# Tuning a nanobody against a Wallemia rhodanese domain

The target was a rhodanese domain-containing protein from the fungus Wallemia, or possibly one domain of it. The site combined helices and loops bearing both hydrophobic and charged side chains. The binder was a 115-residue nanobody.

Target sequence: MNFVQYKDIKPLTEAPTEDKVLIDVREPNEVIQGSIPSSYNLPLSKFEHALDLDDAEFKNLYGFNNPASGNDHKRDSIFFCLSGKRAAIACDLATKRGIKNIHNYQGSYADWLANEQAREQKALD

Starting nanobody: QVQLQESGGGLVQAGGSLRLSCAASGSIFADGVTTWYRQAPGKQREWVATMLSPDFIEYASSVEGRFTLSRDNAKNTVYLQMNSLKPEDTAVYYCNLIKNGRLYWGQGTQVTVSS

In silico complex, binder last:
């Protein structure tokens, strides 16, 4: 498990790539109020069950390729939540499933918002 | 304009208790997500507790069982009850509110726990 920072996340929100996926493990009622752009929601409450789905069903429900698929060993999975606690749990669960290339955005959505608001303020100066 | 104001900090002996308050104006805490962080001198900001809803509150392992987060909607105030305080709890404590895709911070309140 590797830790990543806002500077690693921001480019992905502006130019998403197929080799990296941002995964928001918060519950849907939190995500309704906002999330990191280009992210997909896989709630921690559904996490283990979702990884057991076949690839077509997973993609249909969550909008991205199942990271536990035997065909997806090159893609980086970047987990985040609000403040880092749930993301760390998701990273541990993913590791136990043998998923490779796991990253934890520990500052998570709170850090994202802090940085985005700081950028907005500088743009107004 | 949304403003948050922490209060209730101070000097306390180890084993003692303090209750921090975070009062809001310009927005209400209901339907938002409220978090307390703390920062000791020379250290990175540390997450303490988050109220996702009145029924879903998460705590850092370092404070679980000792700190309790609550909200009084009538007073538009969030409280952090801190019991069994340790010198390691010494820090400036900040509340924040995330609502409608915006994050708001208070100015912070100092908590000092002497041995």
């Amino acid at each position: 498990m590797n830790f990543v920072q806002y500077k690693d996340i921001k480019p992905l929100t502006e130019a998403p790539t197929e080799d990296k996926v941002l995964i928001d493990v918060r519950e849907p009622n939190e995500v309704i109020q906002g999330s990191i752009p280009s992210s997909y929601n896989l709630p921690l409450s559904k996490f283990e069950h979702a990884l057991d789905l076949d690839d077509a069903e997973f993609k249909n429900l969550y909008g991205f390729n199942n990271p536990a698929s035997g065909n997806d060993h090159k893609r980086d999975s970047i987990f985040f939540c609000l403040s880092g606690k749930r993301a760390a749990i998701a990273c541990d669960l993913a590791t136990k499933r043998g998923i490779k290339n796991i990253h934890n955005y520990q500052g998570s959505y709170a850090d994202w918002l802090a940085n985005e608001q700081a950028r907005e303020q500088k743009a107004l100066d | 304009q949304v403003q948050l104001q922490e209060s209730g900090g101070g000097l306390v002996q180890a084993g003692g208790s303090l209750r921090l308050s975070c009062a809001a104006s310009g927005s209400i805490f209901a339907d938002g997500v409220t978090t307390w962080y703390r920062q000791a001198p020379g250290k990175q900001r540390e997450w303490v507790a988050t109220m996702l809803s009145p029924d879903f509150i998460e705590y850092a392992s370092s404070v679980e069982g000792r700190f309790t987060l609550s909200r009084d909607n009538a007073k538009n105030t969030v409280y952090l009850q801190m019991n069994s305080l340790k010198p390691e709890d010494t820090a400036v404590y900040y509340c924040n509110l995330i609502k409608n895709g915006r994050l708001y911070w208070g100015q912070g309140t100092q908590v000092t726990v002497s041995s």

Numbering runs sequentially along each chain, rather than by an antibody scheme. All structures and binding changes were computed, not measured. Each mutant was built on the best design so far, the current lead, and compared with it.

## 1. V33P

Introducing V33P in CDR1 was predicted to raise binding greatly. The starting nanobody had no reliable placement on the target, whereas the mutant settled with Pro33 against the target's Leu82. Proline offers a nonpolar ring and restricts the backbone, so it may have both covered the leucine and steadied the loop. This mutant became the current lead.

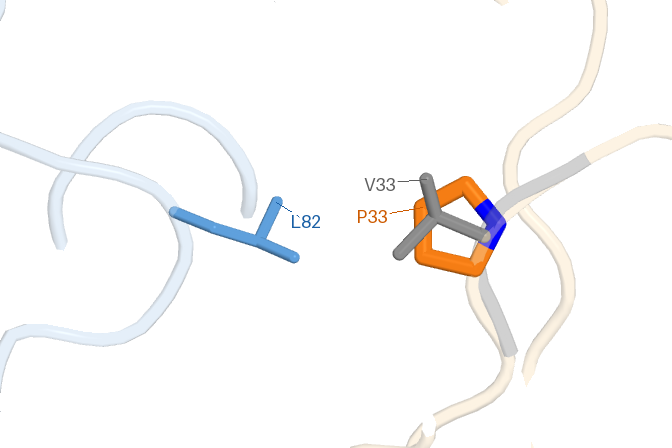
V33P near the target's Leu82, with the old side chain gray, the new one orange and target residues blue. Throughout, dashed lines are the polar contacts of just the one model drawn; a bond that most other predictions lack is treated as absent in the text.

## 2. R102Q

For the binder carrying R102Q in CDR3, modelled association was strongly disfavored. Arg102 had only grazed the target's Gln117, yet the mutant lacked a dependable pose. So light a contact hardly explained the loss, though arginine's charge or reach may have mattered.

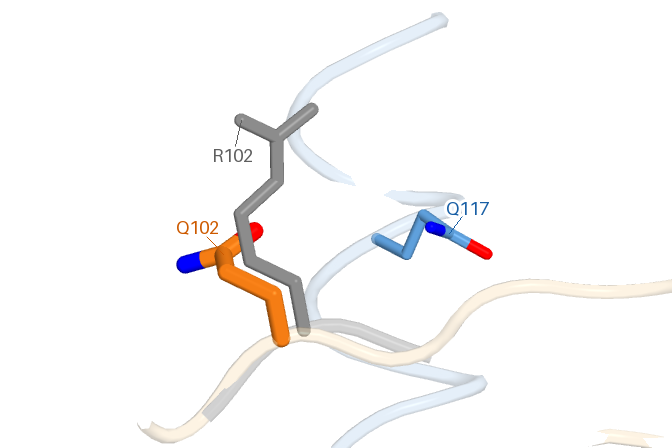
R102Q beside the target's Gln117.

## 3. R102N and L103N

With R102N and L103N together, predicted affinity fell sharply. The binder's Leu103 had rested on the target's Ala110 and Leu113, with its backbone hydrogen-bonded to Gln117. The mutant could not be placed reliably. Polar asparagine probably suited that greasy patch poorly, but Arg102 was also gone, so either substitution could have been responsible.

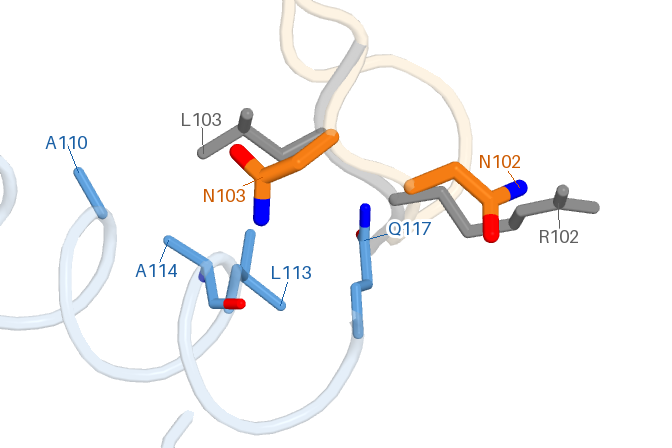
L103N and R102N laid onto the earlier pose, near the target's Ala110, Leu113 and Gln117.

## 4. E58Y

Introducing E58Y in CDR2 was expected to lower binding severely. Glu58 had lain against the target's Lys85 and formed a salt bridge with Arg86. With tyrosine, no convincing pose emerged, suggesting that a neutral ring could not replace a negative charge beside this basic pair.

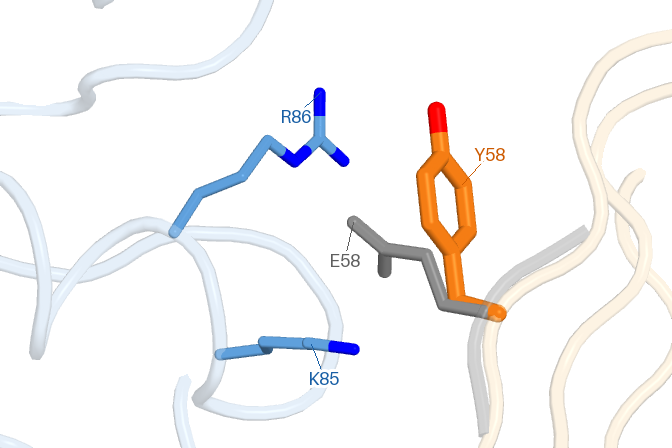
E58Y overlaid on the earlier pose, with the target's Lys85 and Arg86.

## 5. I98V

For the binder carrying I98V in CDR3, computed association was disfavored. Ile98 had covered the target's Ala110 and Leu113, but valine, a carbon shorter, kept only Leu113. The binder's Leu103 also lost Ala110, and its Glu64 lost a salt bridge to the target's Lys85. A new backbone hydrogen bond from the binder's Gly101 to the target's Gln33 apparently did not compensate.

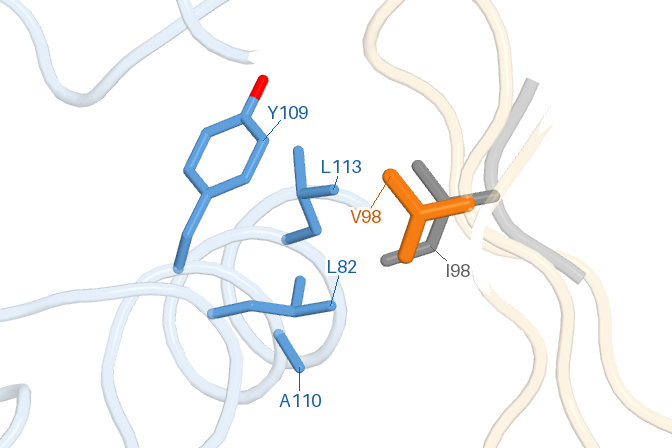
I98V among the target's Leu82, Tyr109, Ala110 and Leu113.

## 6. F56Y and R102P

Predicted affinity dropped steeply with F56Y in CDR2 and R102P in CDR3. Phe56 had brushed the target's Arg86, and Arg102 its Gln117. The mutant had no trustworthy pose. Proline removed a charge and might have distorted CDR3, but its effect could not be separated from that of the added hydroxyl at 56.

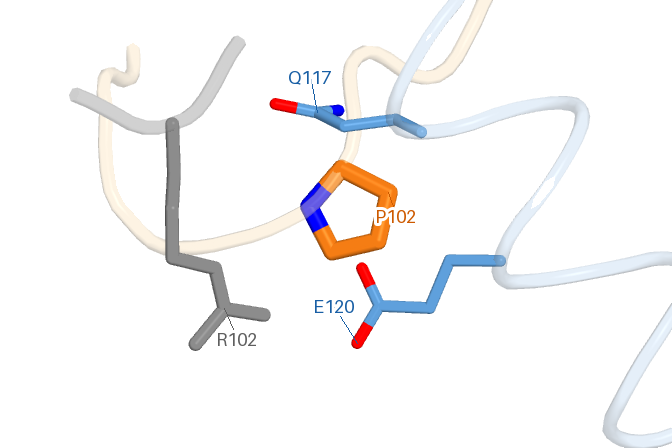
R102P placed on the earlier pose, near the target's Gln117 and Glu120.

## 7. L103G

Introducing L103G was predicted to weaken binding greatly. Glycine left no side chain to cover the target's Ala110 and Leu113, and the binder's placement became uncertain. Its flexibility may also have loosened the backbone that bonded to the target's Gln117.

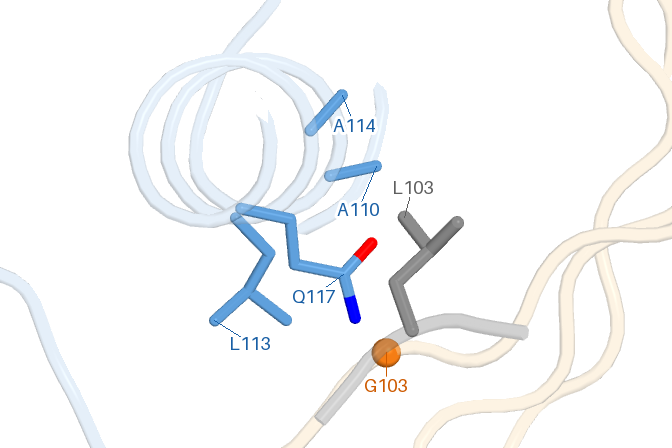
L103G facing the target's Ala110, Leu113, Ala114 and Gln117.

## 8. T50L

For the binder carrying T50L in CDR2, modelled association was heavily disfavored. Thr50 had hydrogen-bonded to the target's Ser83, and the mutant found no reliable pose. Leucine is larger and lacks a hydroxyl, so crowding, loss of the bond or both were plausible causes.

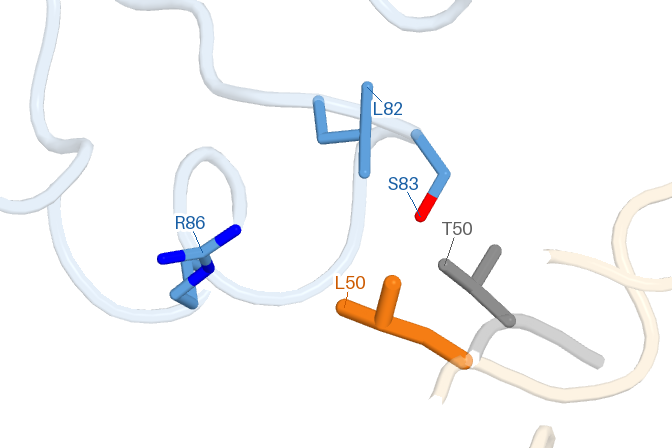
T50L near the target's Leu82, Ser83 and Arg86.

## 9. G101V and L103Y

The CDR3 pair G101V and L103Y left computed affinity much diminished. Gly101 had skimmed the target's Gln33, Tyr109, Leu113 and Gln117, while Leu103 sat on Ala110 and Leu113. No credible pose remained. Both substitutions added bulk near the same helix, and either might have spoiled the fit.

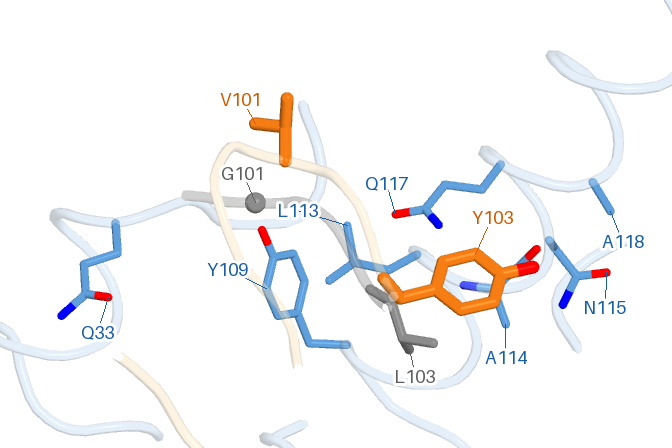
L103Y and G101V superimposed on the earlier pose, with target residues including Gln33, Leu113 and Gln117.

## 10. I98S

Introducing I98S was expected to cut binding sharply. Small, polar serine replaced the side chain covering the target's Ala110 and Leu113, and the model no longer placed the binder reliably. Together with the milder loss for valine, this suggested that the position needed enough nonpolar surface.

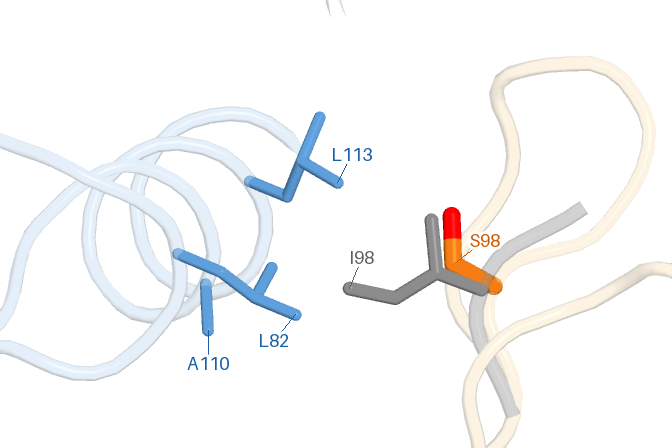
I98S set on the earlier pose, beside the target's Leu82, Ala110 and Leu113.

## 11. L103F

For the binder carrying L103F, predicted association was far less favorable. Phenylalanine kept the position hydrophobic, yet the pose became uncertain. A broad, flat ring probably fitted the target's Ala110 and Leu113 less well than leucine's branched chain.

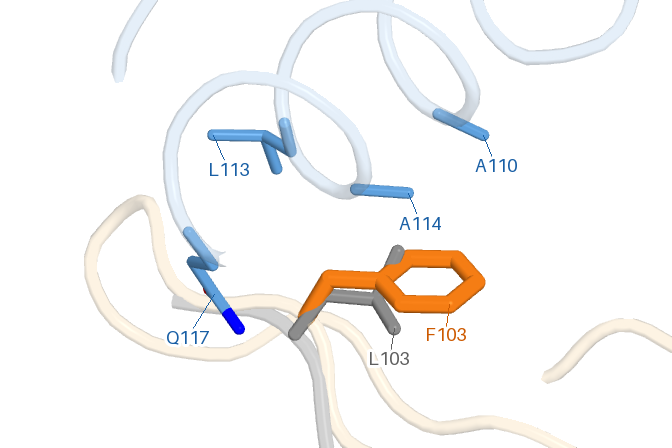
L103F near the target's Ala110, Leu113, Ala114 and Gln117.

## 12. T50H

Modelled affinity fell heavily with T50H. Histidine can form hydrogen bonds, but the mutant gave no dependable pose to replace the one linking Thr50 to the target's Ser83. Both replacements tried here were larger than threonine, which pointed to limited room.

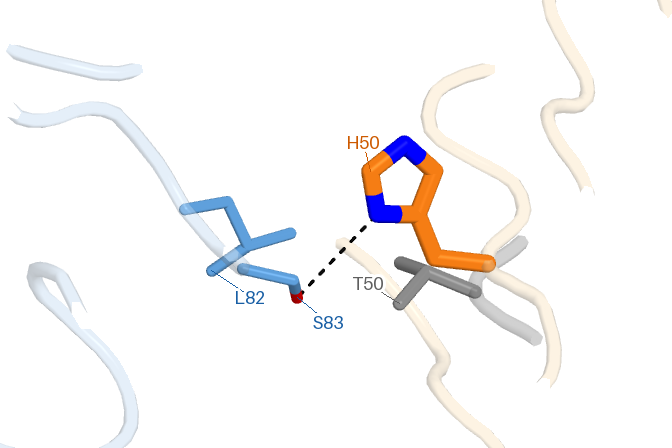
T50H beside the target's Leu82 and Ser83.

## 13. G101K and L103I

Introducing G101K and L103I was predicted to strengthen binding greatly. Lys101 lay against the target's Gly34, replacing glycine's faint contacts. Ile103 kept the packing on the target's Ala110 and Leu113 and the backbone bond to Gln117, and also reached Ala114. Fuller coverage of the helix and the new loop contact could each have helped, but neither substitution was tested alone. Both entered the current lead.

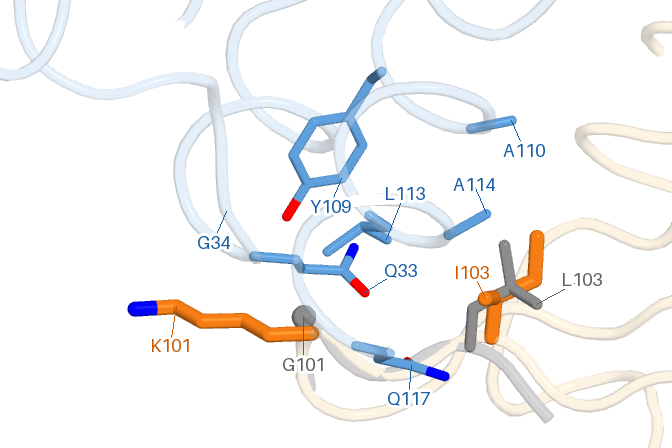
L103I and G101K, with target residues including Gly34, Ala110, Leu113 and Ala114.

## 14. L52I and N100Q

For the binder carrying L52I in CDR2 and N100Q in CDR3, computed association was favored over the current lead. Leu52 had only grazed the target's Glu30, Leu82 and Arg86. Ile52, branching closer to the backbone, packed against Glu30, and the binder's Phe56 now rested on Arg86. Position 100 made no lasting contact before or after. The contacts pointed to a snugger CDR2, though the credit could not be divided, and both substitutions were kept.

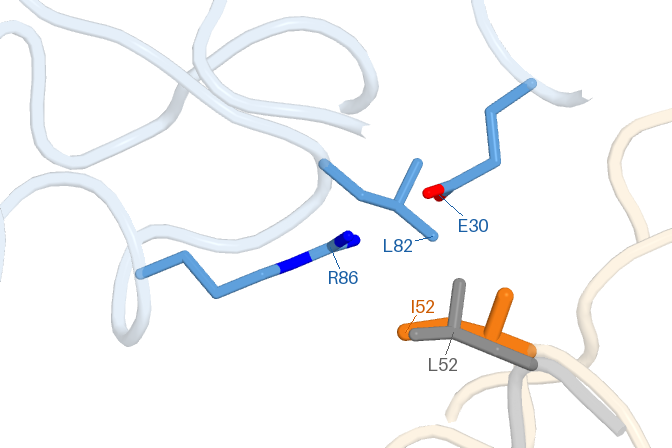
L52I among the target's Glu30, Leu82 and Arg86.

## 15. T35L

Predicted affinity improved with T35L in CDR1. Thr35 had just touched the target's Ser83, while Leu35 also brushed Leu82 and Ala110. The longer nonpolar chain may have filled space between the loop and the helix, although such light contacts explained the gain only partly. This mutant became the current lead.

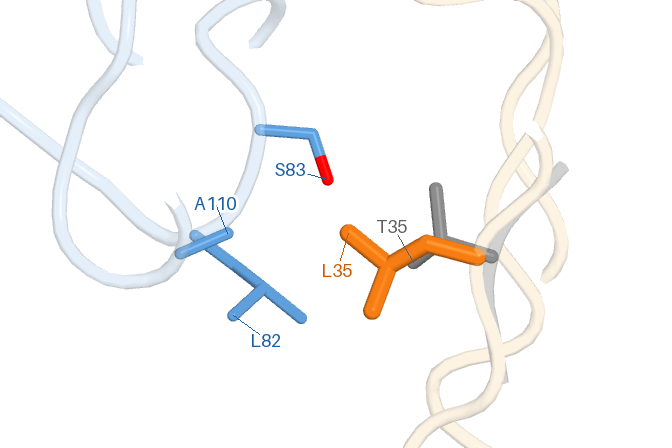
T35L near the target's Leu82, Ser83 and Ala110.

## 16. I98F

Introducing I98F was expected to lower binding greatly. Phe98 kept the target's Leu113 and reached Leu82 and Tyr109, but gave up Ala110, and the binder's Ile52 lost its packing on the target's Glu30. The ring may have nudged the binder out of position, so new contacts did not mean a better fit.

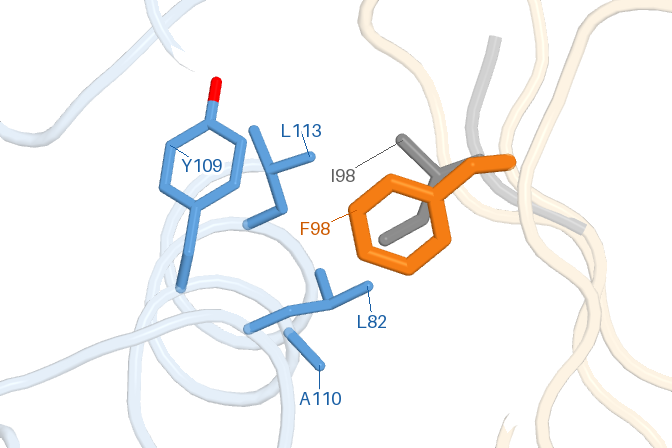
I98F among the target's Leu82, Tyr109, Ala110 and Leu113.

## 17. Y59F

For the binder carrying Y59F in CDR2, modelled association was on par with the current lead. Both residues hydrogen-bonded to the target's Lys85 through their backbone, which probably made the hydroxyl dispensable. The lead kept Tyr59.

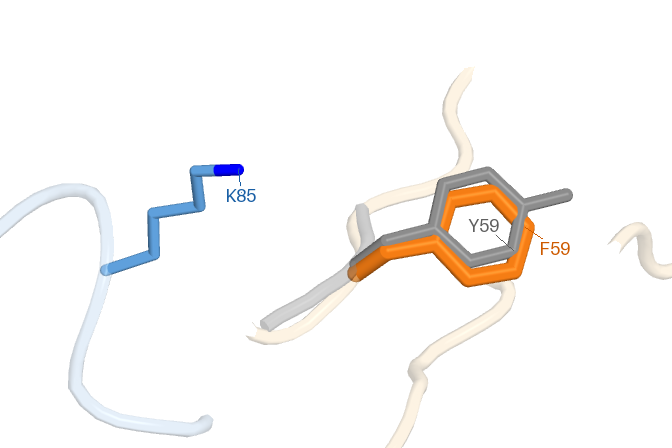
Y59F beside the target's Lys85.

## The resulting design

The best design was mutant 15, carrying V33P, T35L, L52I, N100Q, G101K and L103I. It had a confidently modelled interface and was predicted to bind far better than the starting nanobody.

Final nanobody: QVQLQESGGGLVQAGGSLRLSCAASGSIFADGPTLWYRQAPGKQREWVATMISPDFIEYASSVEGRFTLSRDNAKNTVYLQMNSLKPEDTAVYYCNLIKQKRIYWGQGTQVTVSS

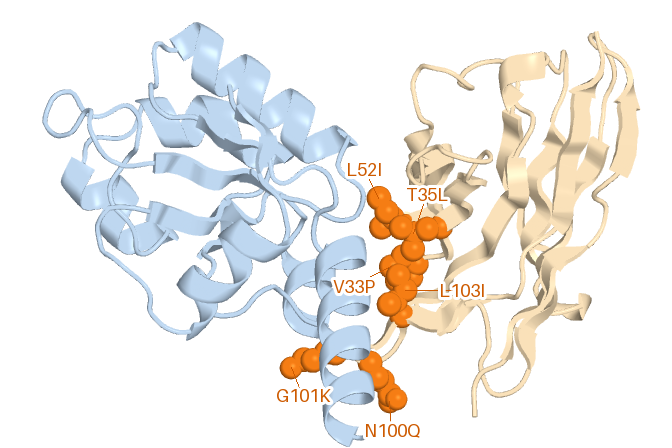
The whole final complex, with the target pale blue, the binder pale orange and side chains that differ from the start as orange spheres.

## What the predictions favored

On the target's Ala110, Leu113 and Ala114, the predictions favored branched aliphatic side chains, with isoleucine at binder positions 98 and 103 and a backbone bond from 103 to the target's Gln117. Smaller, polar or aromatic replacements all appeared in poorer designs.

Around the target's Leu82 and Ser83, they favored Pro33, Leu35 and a small hydrogen-bonding Thr50, with bulk at 50 best avoided. The binder's Trp47, Ile52, Phe56 and Lys101 supplied further packing, though none was varied alone.

Charges were best kept complementary. The binder's Glu58 and Glu64 paired with the target's Arg86 and Lys85, respectively, while its Arg45 and Arg102 paired with Asp111 and Glu120. Every mutant that removed the charge at 58 or 102 was predicted to bind far worse. Position 59, which bonded through its backbone, accepted either tyrosine or phenylalanine.